# Fitting a nanobody to a plasmid stabilization protein

The target, a plasmid stabilization protein from Verrucomicrobiae, poses a mixed chemical problem. Its site combines helices and a short strand, with acidic side chains close to aromatic and aliphatic ones, so a binder must cover greasy surface without stranding polar groups. Every structure and binding verdict here is computed, and none has been tested by experiment.

Target sequence: MTYEFHPAAEQEYADAAHWYEDQVEGLGGRFAAAIGQAVMSILKEPGRFQHLGDGLRVFRLNRWPYKLYYGYDQGGSHIRIVCVMHQKRQPEYWMERLRR

Starting nanobody: QVQLQESGGGLVQAGGSLRLSCAASGRTLILQAMGWFRQAPGKEREFVATINFFDGSTYYTDSVKGRFTISRDNAKNTVYLQMNSLKPDDTAVYYCAAQLIGPGPPDEPEYYRYWGQGTQVTVSS

Residues are numbered sequentially along each chain, without an antibody numbering scheme. Mutations are always in the binder, and each mutant is compared with the current lead, the best design so far.

## 1. Positions 53, 104 and 108

With leucine in place of Phe53, tyrosine in place of Gly104 and leucine in place of Glu108, the starting design becomes a much stronger predicted binder. Gly104 makes no lasting contact, whereas the CDR3 tyrosine lies against the target's Tyr3, Met40 and Leu43 and hydrogen-bonds to its Met1 backbone. Positions 53 and 108 have no stable contact before or after. Covering that hydrophobic patch plausibly helps, though the credit cannot be divided. All three mutations are carried forward.

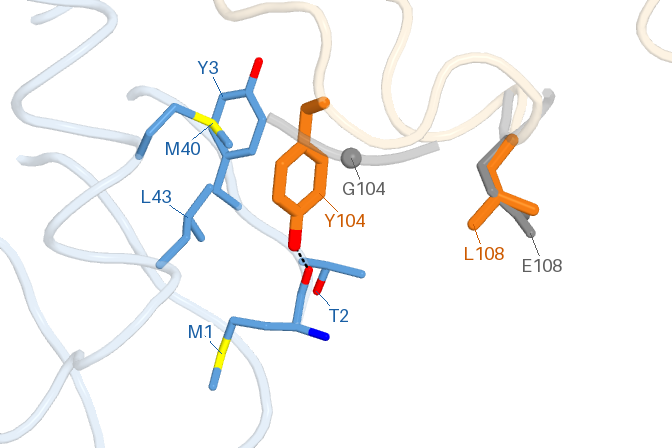
Tyrosine at 104 and leucine at 108, with target Met1, Tyr3, Met40 and Leu43; old side chains are gray, new ones orange and target residues blue. Each close-up shows one of several predicted models, with close polar atoms joined by dashes; only those that persist from model to model count as bonds in the text.

## 2. Position 114

According to the prediction, glutamine in place of Tyr114 makes the binder far worse at holding the target. This CDR3 tyrosine hydrogen-bonds to the target's Glu10. Glutamine can also donate hydrogen bonds but may lack the reach and rigidity. The mutant cannot be placed reliably, so that explanation is tentative.

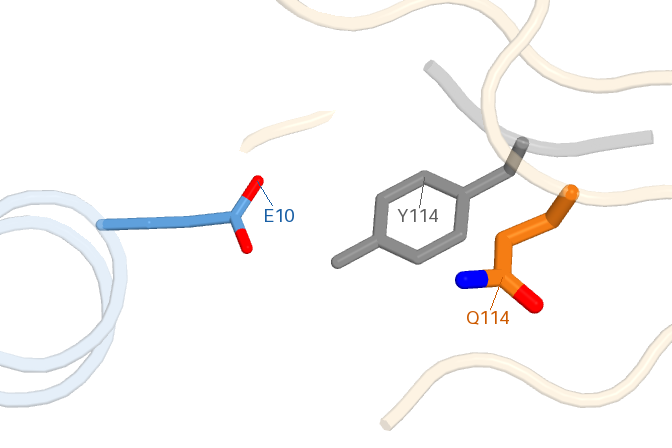
Glutamine in place of Tyr114, with target Glu10.

## 3. Position 101

For predicted binding, glycine in place of Ile101 is very harmful. The CDR3 isoleucine nestles among the target's Tyr3, Phe5, Gly36, Val39 and Met40, and its backbone hydrogen-bonds to Tyr3. Glycine only grazes Tyr13 and Gly36, probably leaving a hydrophobic hollow unfilled.

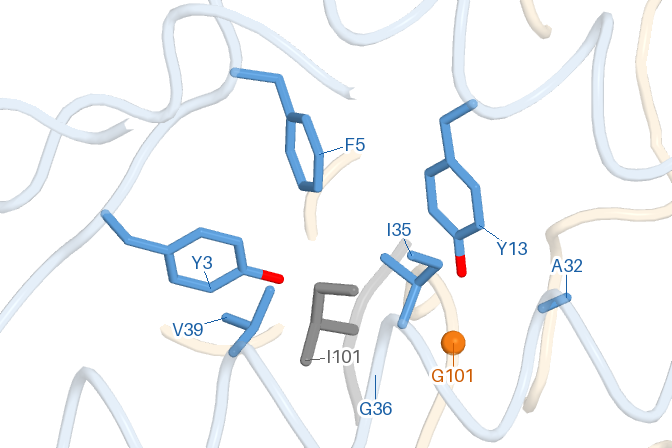
Glycine in place of Ile101, with target Tyr3, Phe5, Gly36 and Val39.

## 4. Position 27

In CDR1, lysine in place of Arg27 sharply weakens modelled binding. Arginine forms a salt bridge with the target's Asp15, hydrogen-bonds to the Ala14 backbone and rests on His18. Lysine merely brushes Gln11 and Asp15. Since the charge is unchanged, arginine's broad, flat guanidinium group seems to matter.

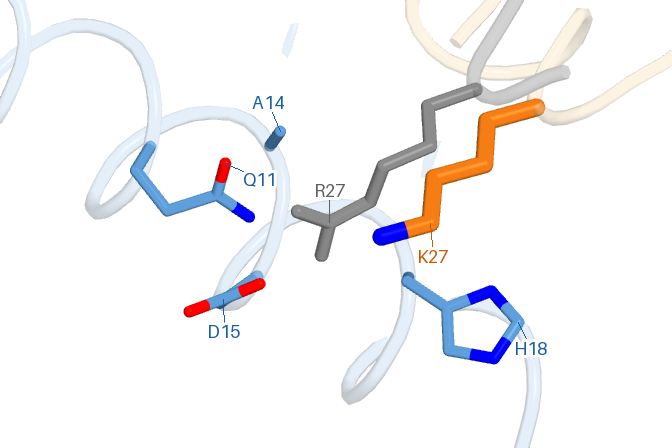
Lysine in place of Arg27, with target Ala14, Asp15 and His18.

## 5. Position 111

Against the target, the form with asparagine in place of Tyr111 is predicted to outperform the current lead. This CDR3 position trades contact with the target's Thr2 for Tyr3, while the binder's Tyr104 gains packing against Met1. The compact amide may fit better beside the target's strand. The mutation is kept.

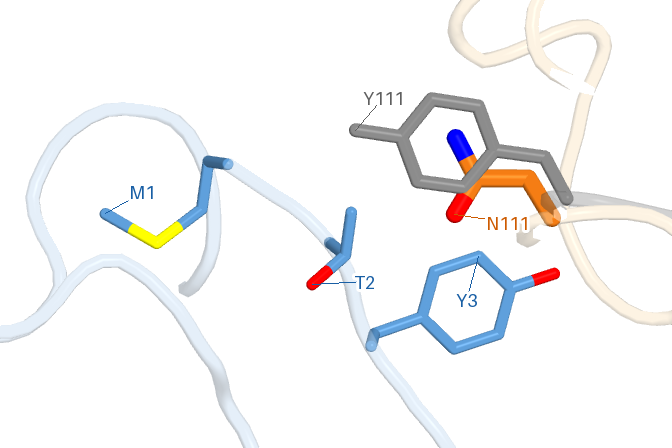
Asparagine in place of Tyr111, with target Met1, Thr2 and Tyr3.

## 6. Position 101

As a variant of the current lead, the mutant with glutamine in place of Ile101 is a far weaker predicted binder. Glutamine hydrogen-bonds to the target's Tyr3 and still touches Val39, but gives up Phe5, Gly36 and Met40. A polar amide is apparently a poor exchange for hydrocarbon here.

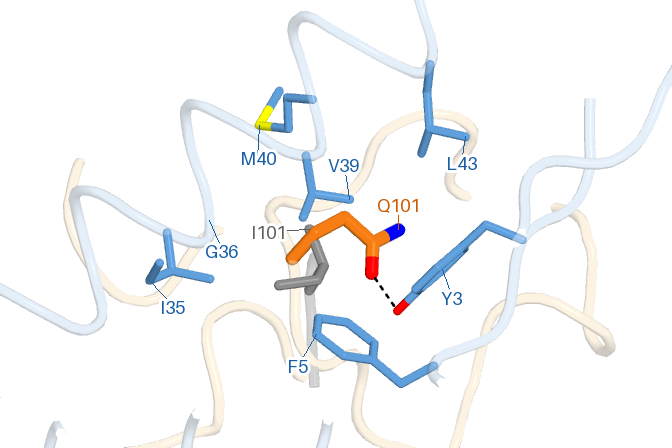
Glutamine in place of Ile101, with target Tyr3, Phe5, Val39 and Met40.

## 7. Position 111

The prediction has serine in place of Asn111 making the binder much worse at holding the target. Asparagine leans on the target's Tyr3, while the serine mutant yields no trustworthy pose. Being small and polar appears insufficient, perhaps because serine falls short of the strand.

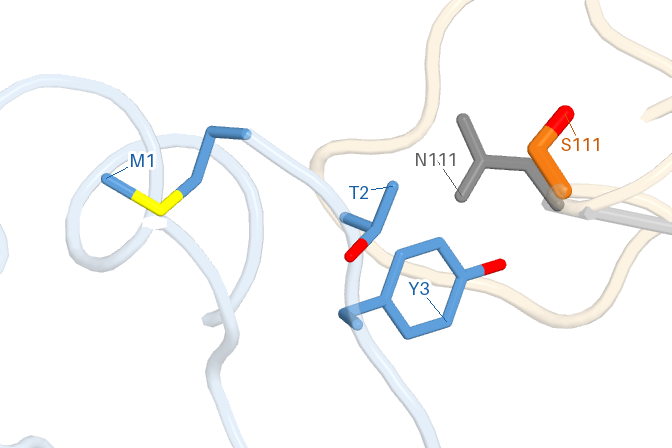
Serine in place of Asn111, laid onto the earlier pose, with target Thr2 and Tyr3.

## 8. Positions 104, 111 and 113

Aspartate in place of Tyr104, leucine in place of Asn111 and glutamine in place of Arg113 are together very damaging to computed binding. In the lead, Tyr104 covers the hydrophobic patch, Asn111 meets the target's Tyr3, and Arg113 in CDR3 forms a salt bridge with its Glu10. Adding charge by the patch or removing Glu10's partner could each hurt, but the pose is uncertain and the causes are inseparable.

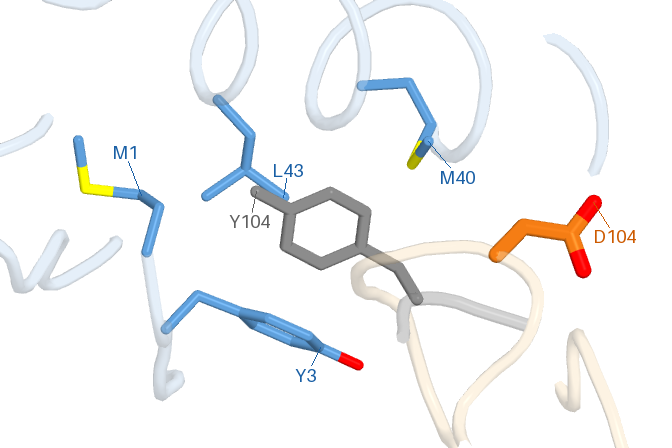
Aspartate in place of Tyr104, laid onto the earlier pose, with target Tyr3, Met40 and Leu43.

## 9. Positions 104, 105 and 111

Within CDR3, arginine in place of Tyr104, isoleucine in place of Pro105 and threonine in place of Asn111 greatly weaken predicted binding. None holds a stable contact, so the packing of Tyr104 and Asn111 disappears, as does proline's faint touch on the target's Met1. Losing these contacts probably outweighs the new ones between the binder's Gln1 and the target's Gln11 and Ala14.

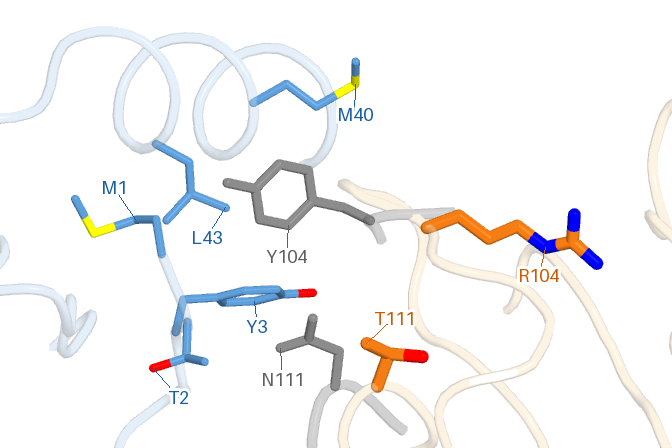
Arginine at 104 and threonine at 111, with target Met1, Tyr3, Met40 and Leu43.

## 10. Position 113

The form with asparagine in place of Arg113 is expected to perform far worse than the current lead. Short and neutral, asparagine loses the salt bridge to the target's Glu10 and scarcely reaches Tyr3. This isolated change suggests that Glu10 needs a long, positive partner.

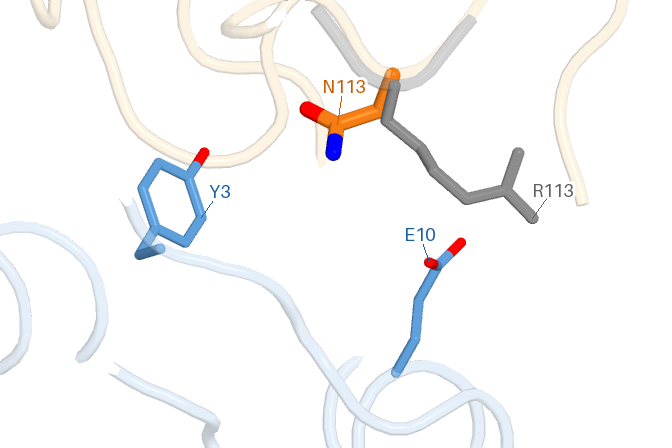
Asparagine in place of Arg113, with target Tyr3 and Glu10.

## 11. Position 105

Glycine in place of Pro105 turns the current lead into a stronger predicted binder. Proline only skims the target's Met1, and glycine makes no lasting contact. However, the binder's Asn111 now meets the target's Thr2 and hydrogen-bonds to its Tyr3 backbone. Removing proline's ring may free CDR3 to settle along the strand. This mutant becomes the lead.

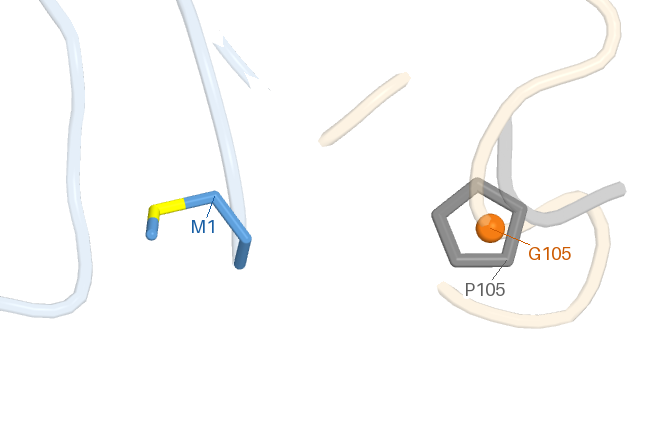
Glycine in place of Pro105, with target Met1.

## 12. Positions 27, 30 and 54

By the prediction, serine in place of Arg27, serine in place of Ile30 and tryptophan in place of Phe54 leave the binder far worse at holding the target. The pose shifts. Ser27 loses the salt bridge to the target's Asp15, and Ser30 in CDR1 hydrogen-bonds to Glu10 instead of Tyr13. In CDR2, Trp54 leaves the target's Ala33, spreads over Ala17, His18, Gly29 and Ala32, and hydrogen-bonds to Tyr13. New contacts need not repay the loss of old ones.

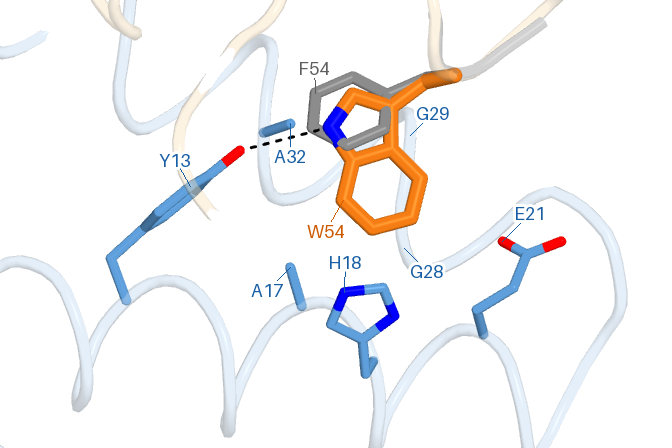
Tryptophan in place of Phe54, with the old binder laid onto the new pose and target Tyr13, Ala17, His18 and Ala32.

## 13. Position 101

For modelled binding, leucine in place of Ile101 is harmful. Leucine keeps the target's Tyr3, Gly36, Val39 and Met40, but loses Phe5, Ile35 and the backbone hydrogen bond to Tyr3. These isomers differ in where they branch, so the hollow seems to select for shape as well as hydrophobicity.

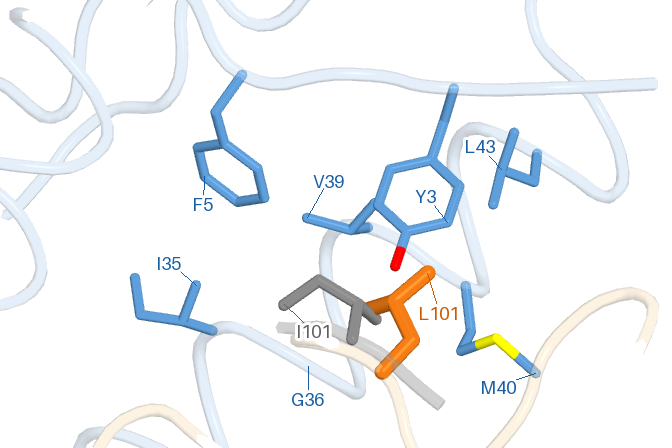
Leucine in place of Ile101, with target Tyr3, Phe5, Ile35 and Val39.

## 14. Position 104

In CDR3, tryptophan in place of Tyr104 severely weakens predicted binding. The larger ring finds no stable contact, and the binder's Pro103 moves onto the target's Tyr3 and Leu43. The binder's Ile30 and Gln32 also lose hydrogen bonds, suggesting that a ring too bulky for the patch disturbs the wider interface.

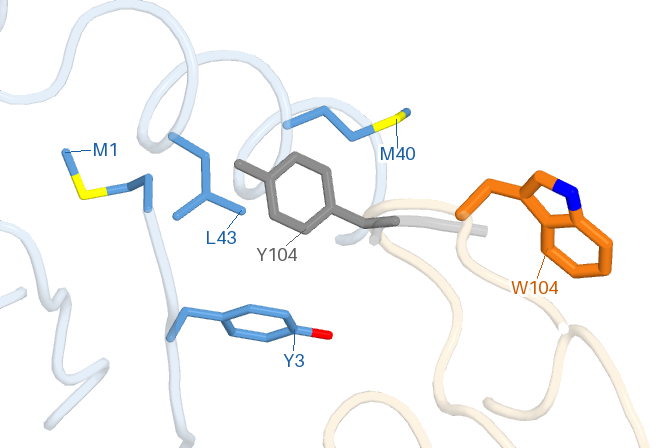
Tryptophan in place of Tyr104, with target Met1, Tyr3, Met40 and Leu43.

## 15. Position 54

The form with isoleucine in place of Phe54 is predicted to perform about as well as the current lead. Phenylalanine rests on the target's Ala33, while isoleucine has no lasting partner, so this CDR2 contact probably contributes little. The lead keeps Phe54.

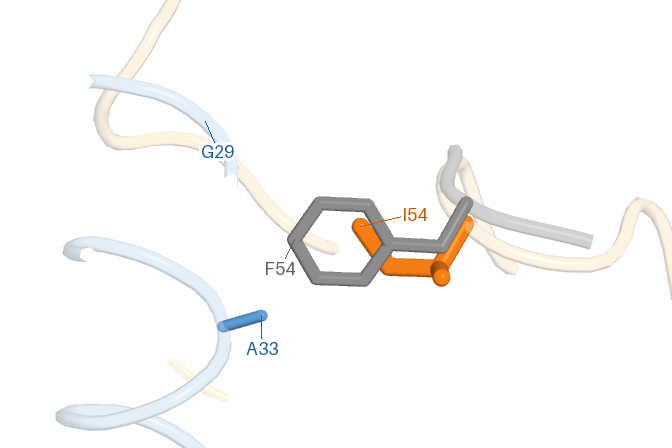
Isoleucine in place of Phe54, with target Gly29 and Ala33.

## 16. Positions 100, 111 and 113

With tyrosine in place of Leu100, leucine in place of Asn111 and asparagine in place of Arg113, the mutant is a far weaker predicted binder. It adopts a different pose. Leu100 in CDR3 touches the target's Phe5 and Glu10; tyrosine hydrogen-bonds to Glu10 and the Phe5 backbone. Positions 111 and 113, however, let go of the target. Asn113 is costly even alone, so Tyr100 cannot be judged separately.

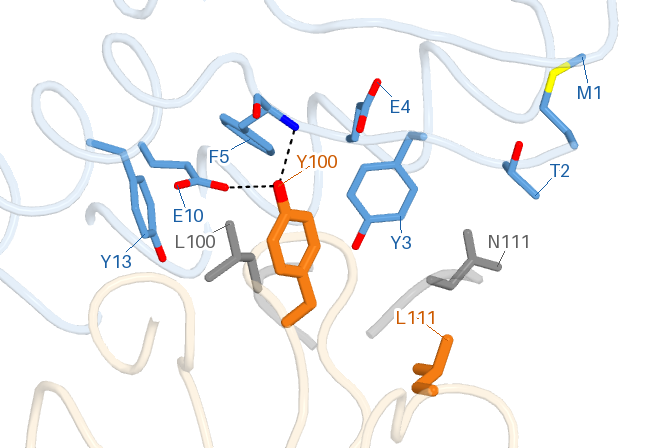
Tyrosine at 100 and leucine at 111, with target Thr2, Tyr3, Phe5 and Glu10.

## 17. Position 104

According to the prediction, leucine in place of Tyr104 makes the binder worse at holding the target. Leucine retains the target's Tyr3 but misses Met1, Met40 and Leu43, and the binder's Asn111 loses its grip on the strand. Leucine seems too short to span the patch.

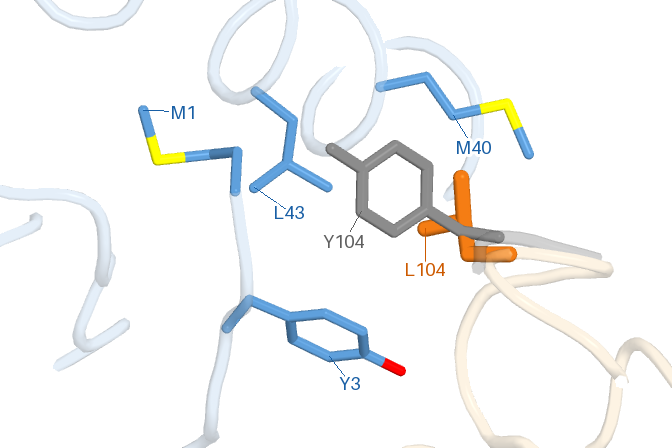
Leucine in place of Tyr104, with target Met1, Tyr3, Met40 and Leu43.

## What this target wants from a binder

The best design is mutant 11, carrying Leu53, Tyr104, Gly105, Leu108 and Asn111. Its interface is confidently modelled, and its predicted binding is far better than the starting design's.

Final nanobody: QVQLQESGGGLVQAGGSLRLSCAASGRTLILQAMGWFRQAPGKEREFVATINLFDGSTYYTDSVKGRFTISRDNAKNTVYLQMNSLKPDDTAVYYCAAQLIGPYGPDLPENYRYWGQGTQVTVSS

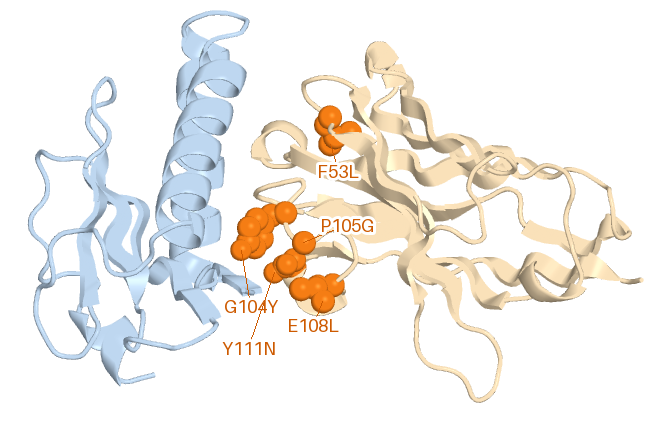
The final complex, with the target pale blue, the binder pale orange and side chains that differ from the start as orange spheres.

The predictions favor closely fitted hydrophobic contacts from CDR3: isoleucine at 101 among the target's Tyr3, Phe5, Val39 and Met40, and tyrosine at 104 across its Met1, Tyr3, Met40 and Leu43. Along the target's strand, they favor asparagine at 111, apparently helped by flexible glycine at 105. For the target's acids, they favor arginine at 27 facing Asp15, and arginine at 113 and tyrosine at 114 facing Glu10.

They disfavor emptying position 101 or making it polar, and removing the positive charge at 113. Even conservative swaps lower predicted binding: lysine at 27, leucine at 101, serine at 111, and tryptophan or leucine at 104. Position 54 tolerates isoleucine, but at the main contacts, shape appears to count as much as chemical class.